# Side-chain recognition between a minibinder and a TIGR02444 family protein

The site on this TIGR02444 family protein from Paracoccaceae posed a mixed chemical problem. Its helices presented small alanines beside aromatic and aliphatic side chains, along with charges of both signs. A partner had to cover the nonpolar surface while accommodating the polar groups around it.

Target sequence: MNGEDALWAAITAAYARPGIAPLCLRLQDQGGIDVMVLLGLCYAARELGAPLSPAEVQALRSRSEPWRAAAVRPARALRIALRAPVAGVGDDQREGFRDRLKAVELAAERVQAGIIAEWLAARGAGAADPLPGLRSFLGGTPVTEGEIGQLLDAFGPDQGASR

Starting 76-residue minibinder: NQIAREALKGYKQALEELKDDPKGRAEVEKYIELLEAMGVTDDESVENNLEGVDMDELRAVIYKGAEQVWLYARNA

Here is the predicted structure of the unmutated complex.
Amino acid sequence: MNGEDALWAAITAAYARPGIAPLCLRLQDQGGIDVMVLLGLCYAARELGAPLSPAEVQALRSRSEPWRAAAVRPARALRIALRAPVAGVGDDQREGFRDRLKAVELAAERVQAGIIAEWLAARGAGAADPLPGLRSFLGGTPVTEGEIGQLLDAFGPDQGASR
Amino acid sequence: NQIAREALKGYKQALEELKDDPKGRAEVEKYIELLEAMGVTDDESVENNLEGVDMDELRAVIYKGAEQVWLYARNA
């Protein structure tokens, strides 16, 4: 399994665990948090054993943001805008188009996953502690330390659930 | 075993987020049914029965189901 496939599989599996999707959606809604990067930081910490420092978080954001701005955000914005009816367009036609947009958005996110995976493969040894980088990335977005731990706990071959 | 149980619980939780999206619900339900047919349960009082299960197939079901949750639950 190449690095992009491993990252993608880990991120989607983590997202599907109980409680993770609602938490990620809230962080996205409240703070504009890039969920791909967020979960990529947790993956690097837990699966690769190489957390990102605040400086590395900034570097990864800078590497990923051009593609996110060009493709991911516009596709998402259009999908969201078309939740509302459009005069002269039937609901079935509009929903059919929205379904295609979901596939486009997913493909754009898969490209973003490749960007993140490539960056992670080329980096150095990494930091020892995941929390400074994660706090830096989350900024002033309301999030508890327990919620950050919950995100981290969604990853890793050695993670037993907290017992 | 615990990864499979957590996935099943997560997929069932996602159905609540997809209540207004019958297509998304149907896609996620497909993977819930596949996991249950393979012996995964979200009943904490019952052990998963995974004897004889092809672990590569189980992983594929988990990853495909997770991708469907990602695809549909983001746009509920």

All structures and shifts in binding described here came from computation, and none was checked by experiment. Each variant was compared with the incumbent, the best design up to that point.

## R74T

Predicted binding was essentially unchanged by R74T. In the binder's third helix, Arg74 had formed salt bridges with target Glu105 and Glu109, but also lay near the positive Arg76. Threonine kept only the packing against target Tyr15. Lost attraction and relieved repulsion may have cancelled, and the starting design remained the incumbent.

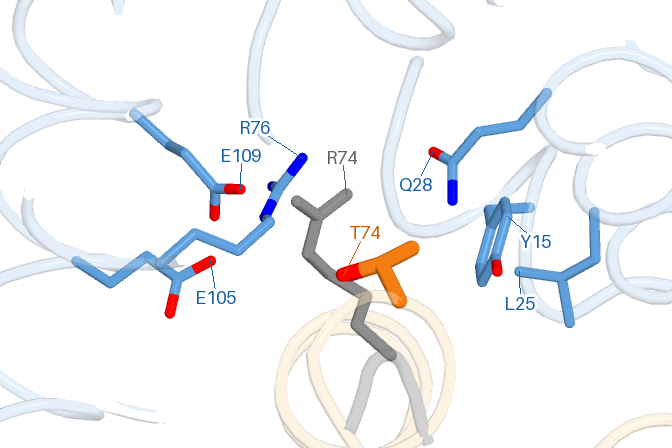
R74T beside target Tyr15, Arg76, Glu105 and Glu109, with the old side chain gray, the new one orange and target residues blue. Here and below, any dashes link polar atoms that lie close in one sampled model; only those that persist from model to model count as bonds in the text.

## A7K

The A7K variant was a poorer predicted binder and was set aside. In the first helix, alanine had only grazed target Ala16, whereas lysine hydrogen-bonded to the backbone of target Ala13. That bond perhaps failed to repay the cost of drawing a charge partly out of water.

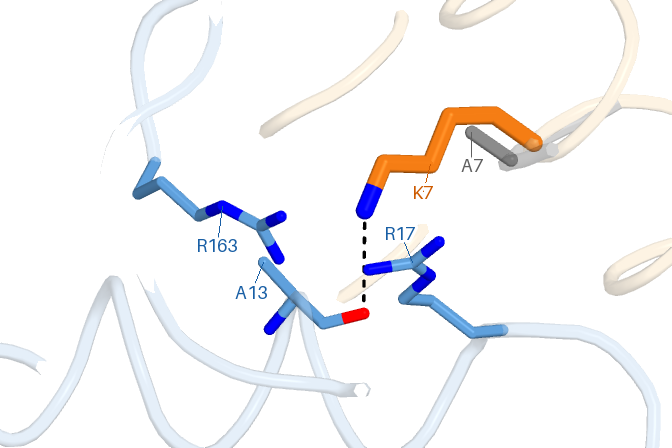
A7K with target Ala13, Arg17 and Arg163.

## R74H

With R74H, predicted binding was greatly improved, and the variant became the incumbent. Histidine gave up arginine's salt bridges and its proximity to target Arg76, hydrogen-bonded to Tyr15 through both side chain and backbone, and rested against Tyr15 and Val35. Binder Asn75 also gained a hydrogen bond to target Glu109. Since threonine had removed the charge without benefit, the gain probably came from a compact ring able to pack and hydrogen-bond at once.

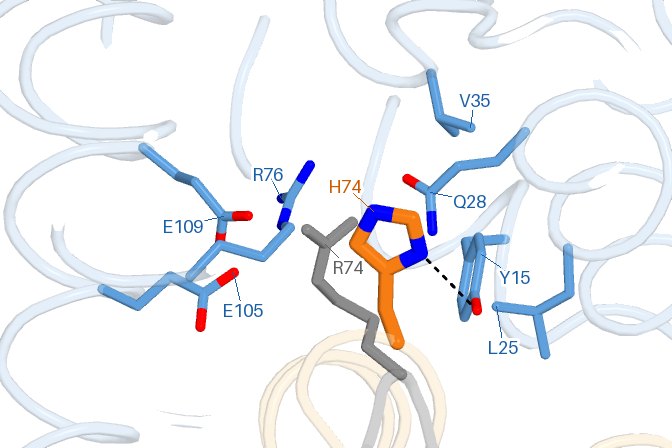
R74H among target Tyr15, Val35, Arg76 and Glu109.

## V69L

V69L reduced predicted binding and was not kept. Valine in the third helix had touched both Tyr15 and Ala16 of the target, while leucine met only Ala16. Both residues are hydrophobic, so shape was the likely distinction.

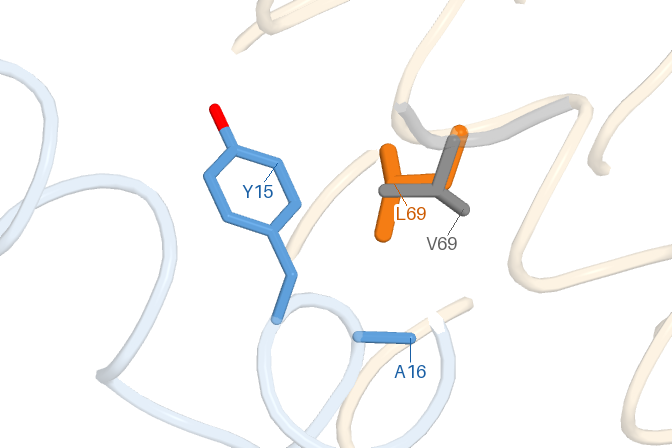
V69L beside target Tyr15 and Ala16.

## V69D

A far poorer predicted binder resulted from V69D, so valine stayed. Aspartate likewise kept target Ala16 and lost Tyr15. Placing a carboxylate against nonpolar surface plausibly added a desolvation penalty to the lost packing.

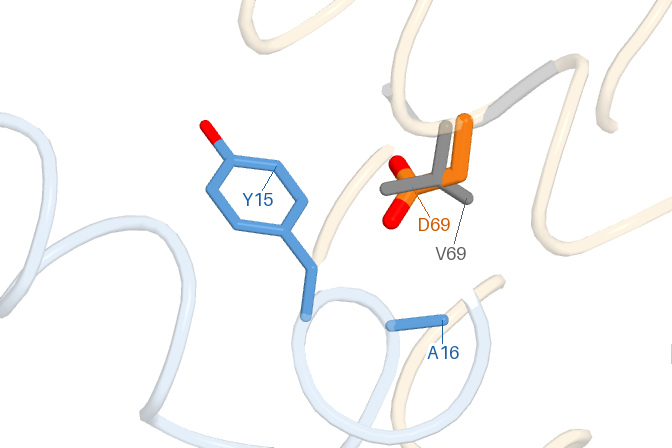
V69D beside target Tyr15 and Ala16.

## A66T

Predicted binding was sharply reduced by A66T, which was rejected. Binder Ala66 had sat against target Thr12, but the variant could not be placed reliably on the target, leaving no new contacts to interpret. A branched side chain may have been too bulky where the helices approached each other.

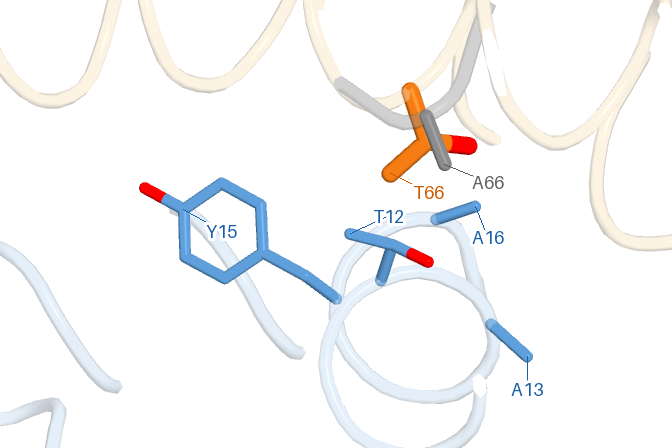
A66T with target Thr12, Ala13, Tyr15 and Ala16.

## Q13E

Q13E left predicted binding about level and was not adopted. From the first helix, either side chain lay against target Pro18, and the hydrogen bond to the Gly19 backbone persisted. Amide and carboxylate can both accept such a bond, which may explain the tolerance.

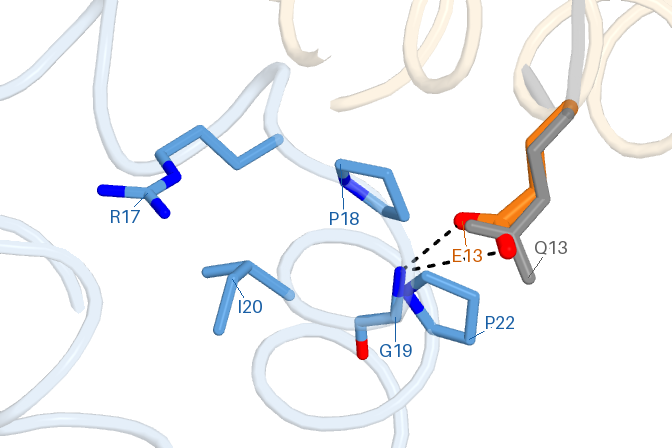
Q13E near target Arg17, Pro18 and Gly19.

## E67V

The E67V variant was a comparable predicted binder, and the incumbent stood. Glutamate in the third helix had hydrogen-bonded to target Trp8 and contacted both its ring and Leu106. Valine leaned on target Thr12 instead, while binder Tyr63 took over packing and hydrogen bonding with Trp8, possibly compensating.

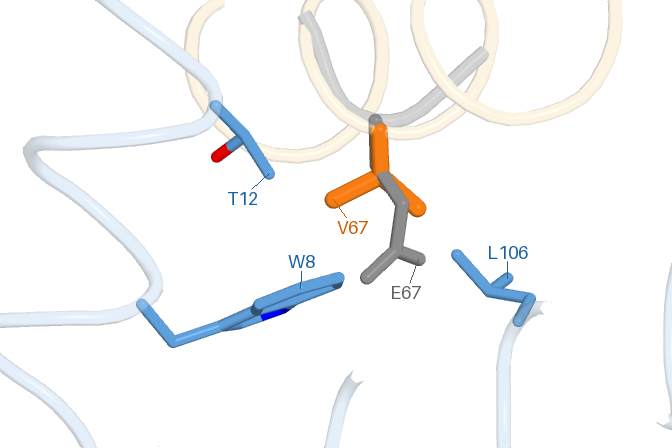
E67V with target Trp8, Thr12 and Leu106.

## I3F

I3F gave a better predicted binder and joined R74H in the incumbent. Isoleucine, early in the first helix, had made no lasting contact, whereas phenylalanine reached target Ala13 and Gln159. Binder Glu6 also gained packing with target Arg17, and binder Tyr63 with Ala13. The larger ring apparently extended the covered surface.

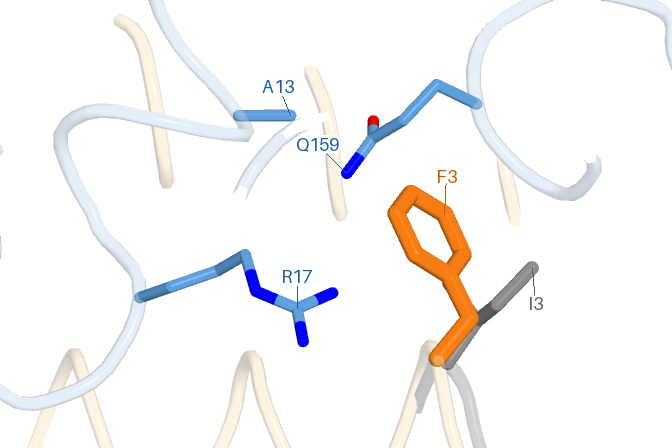
I3F near target Ala13, Arg17 and Gln159.

## E17Q and L71H

Together, E17Q and L71H made little difference to predicted binding, and the pair was dropped. Binder Gln17 settled against target Pro22, which glutamate had scarcely reached, and His71 preserved leucine's contacts with target Lys102 and Leu106. However, binder Trp70 lost target Ile11 and Leu106, and Glu67 also lost Leu106. The effects of the two substitutions could not be separated.

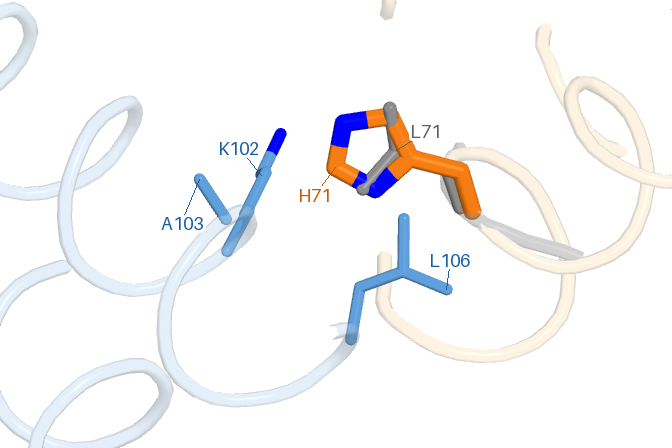
L71H beside target Lys102, Ala103 and Leu106.

## Q13E with Phe3 present

In the incumbent carrying Phe3, predicted binding was again practically unchanged by Q13E. The contacts with target Pro18 and Gly19 survived, although binder Phe3 parted from target Gln159. Glutamine was retained.

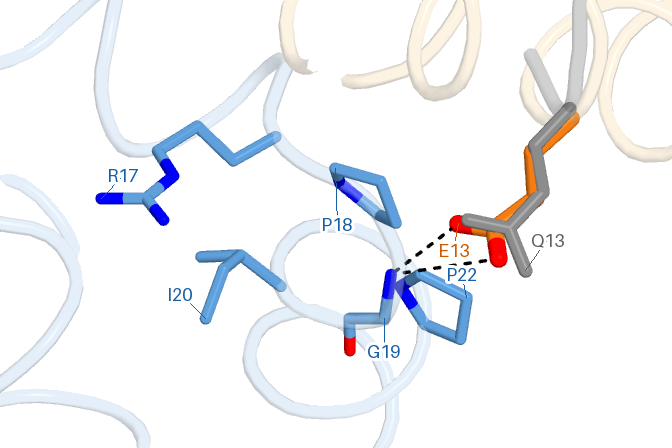
Q13E with target Pro18, Gly19 and Pro22.

## E17D and A66R

The variant combining E17D and A66R was a much poorer predicted binder and was discarded. Binder Asp17 touched target Pro22. Arg66 extended alanine's contact with target Thr12 to Ala13, but brought its charge near target Arg163, while binder Phe3 and Glu6 lost packing contacts. Crowding at position 66 would agree with A66T, though a contribution from E17D could not be excluded.

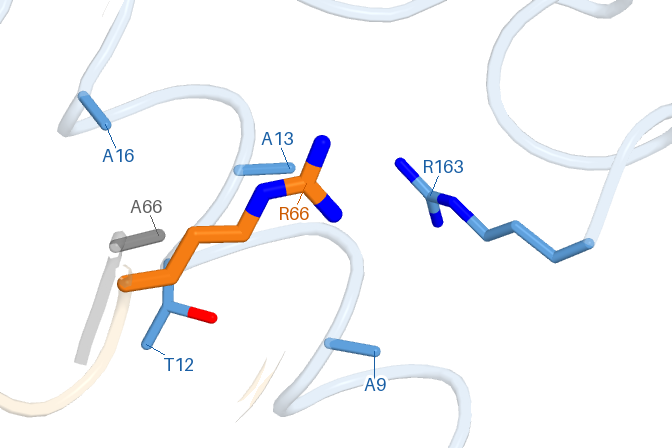
A66R among target Thr12, Ala13 and Arg163.

## E67F

E67F strongly reduced predicted binding, so glutamate remained. Phenylalanine held on to target Leu106 but lost Trp8, while binder Phe3 and Trp70 lost target Ala13 and Leu106, respectively. Valine had been tolerated, making the missing charge an unlikely cause. More plausibly, the bulky ring disturbed the packing, and this time binder Tyr63 did not take up the Trp8 contacts.

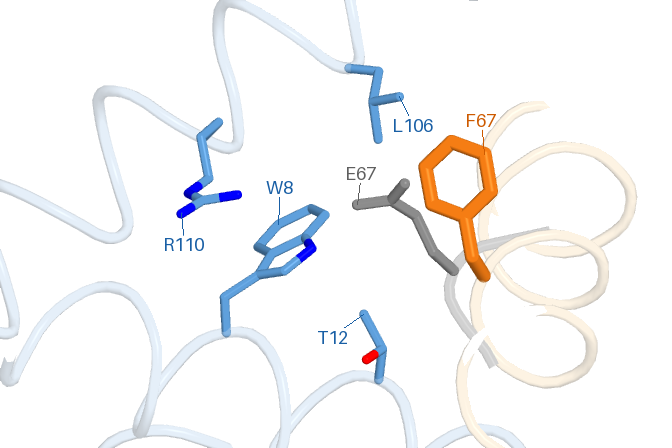
E67F with target Trp8, Thr12, Leu106 and Arg110.

## Y11F

Predicted binding held steady with Y11F, which was not carried forward. Either ring, projecting from the first helix, covered target Ala16, suggesting that the hydroxyl contributed little.

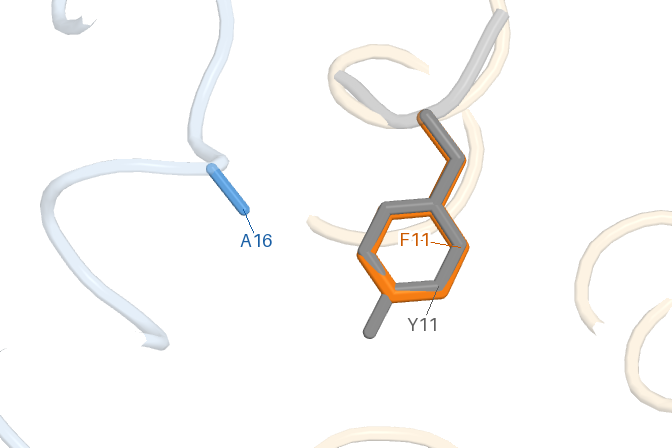
Y11F beside target Ala16.

## A7M and E17Q

The pairing of A7M and E17Q improved predicted binding, and both entered the incumbent. Two marginal first-helix contacts gave way to packing, Met7 against target Ala13 and Gln17 against target Pro22, although binder Lys9 lost target Pro18. Unlike lysine at position 7, methionine offered reach without charge, which may have suited the alanine surface. Neither substitution was tested alone, so the credit belonged to the pair.

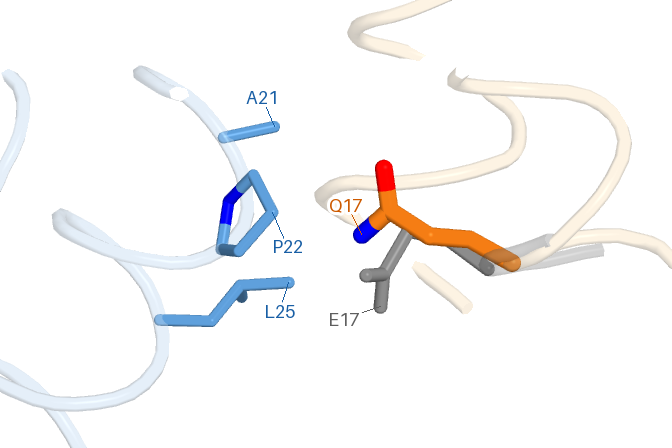
E17Q near target Ala21, Pro22 and Leu25.

## Y63F

Y63F produced a roughly equivalent predicted binder, and tyrosine was kept. The third-helix ring still covered target Ala9 and Ala13, and an added contact with target Ala161 brought no evident advantage.

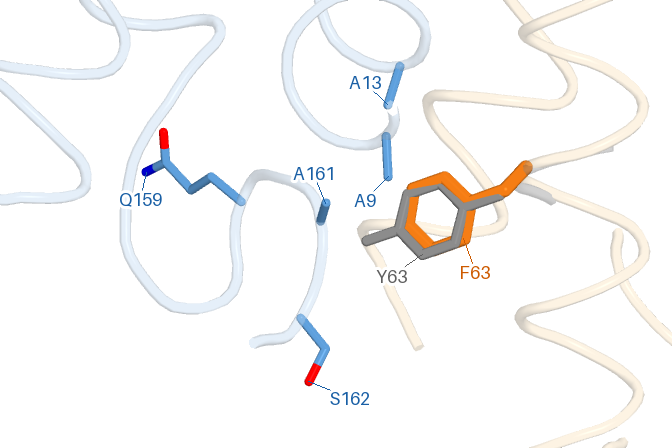
Y63F with target Ala9, Ala13 and Ala161.

## The final design and the site's preferences

The best design overall carried I3F, A7M, E17Q and R74H. It was a far better predicted binder than the start, with a confidently modelled interface.

Final sequence: NQFAREMLKGYKQALEQLKDDPKGRAEVEKYIELLEAMGVTDDESVENNLEGVDMDELRAVIYKGAEQVWLYAHNA

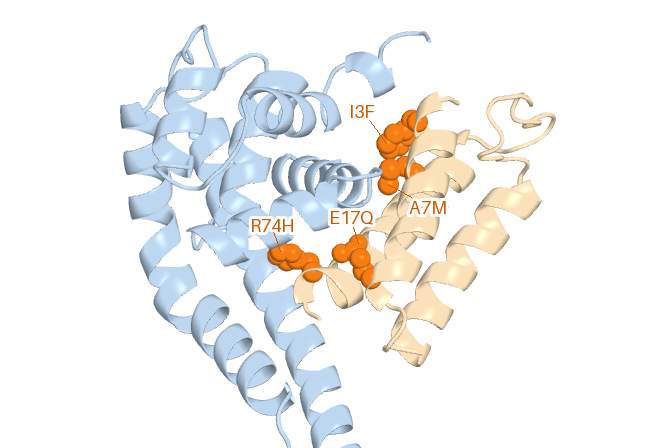
The whole final complex, with the target pale blue, the binder pale orange and side chains that differ from the start as orange spheres.

The predictions favored an interface centered on the binder's third helix. There Trp70 spanned a patch including target Ile11, Tyr15, Val35 and Met36 and hydrogen-bonded to Glu109, although its importance was never tested by substitution. Around it, the preferred residues were a hydrogen-bonding histidine at 74, a compact nonpolar valine at 69 and a small alanine at 66. Position 67 accepted glutamate or valine, with target Trp8 engaged in both cases, and 63 accepted tyrosine or phenylalanine.

Along the binder's first helix, the predictions favored phenylalanine at 3 and the combination of methionine at 7 with glutamine at 17, covering target Ala13 and Pro22. The hydroxyl at 11 and a negative charge at 13 mattered little. They disfavored lysine at 7, leucine and especially aspartate at 69, phenylalanine at 67, and enlargement of the side chain at 66.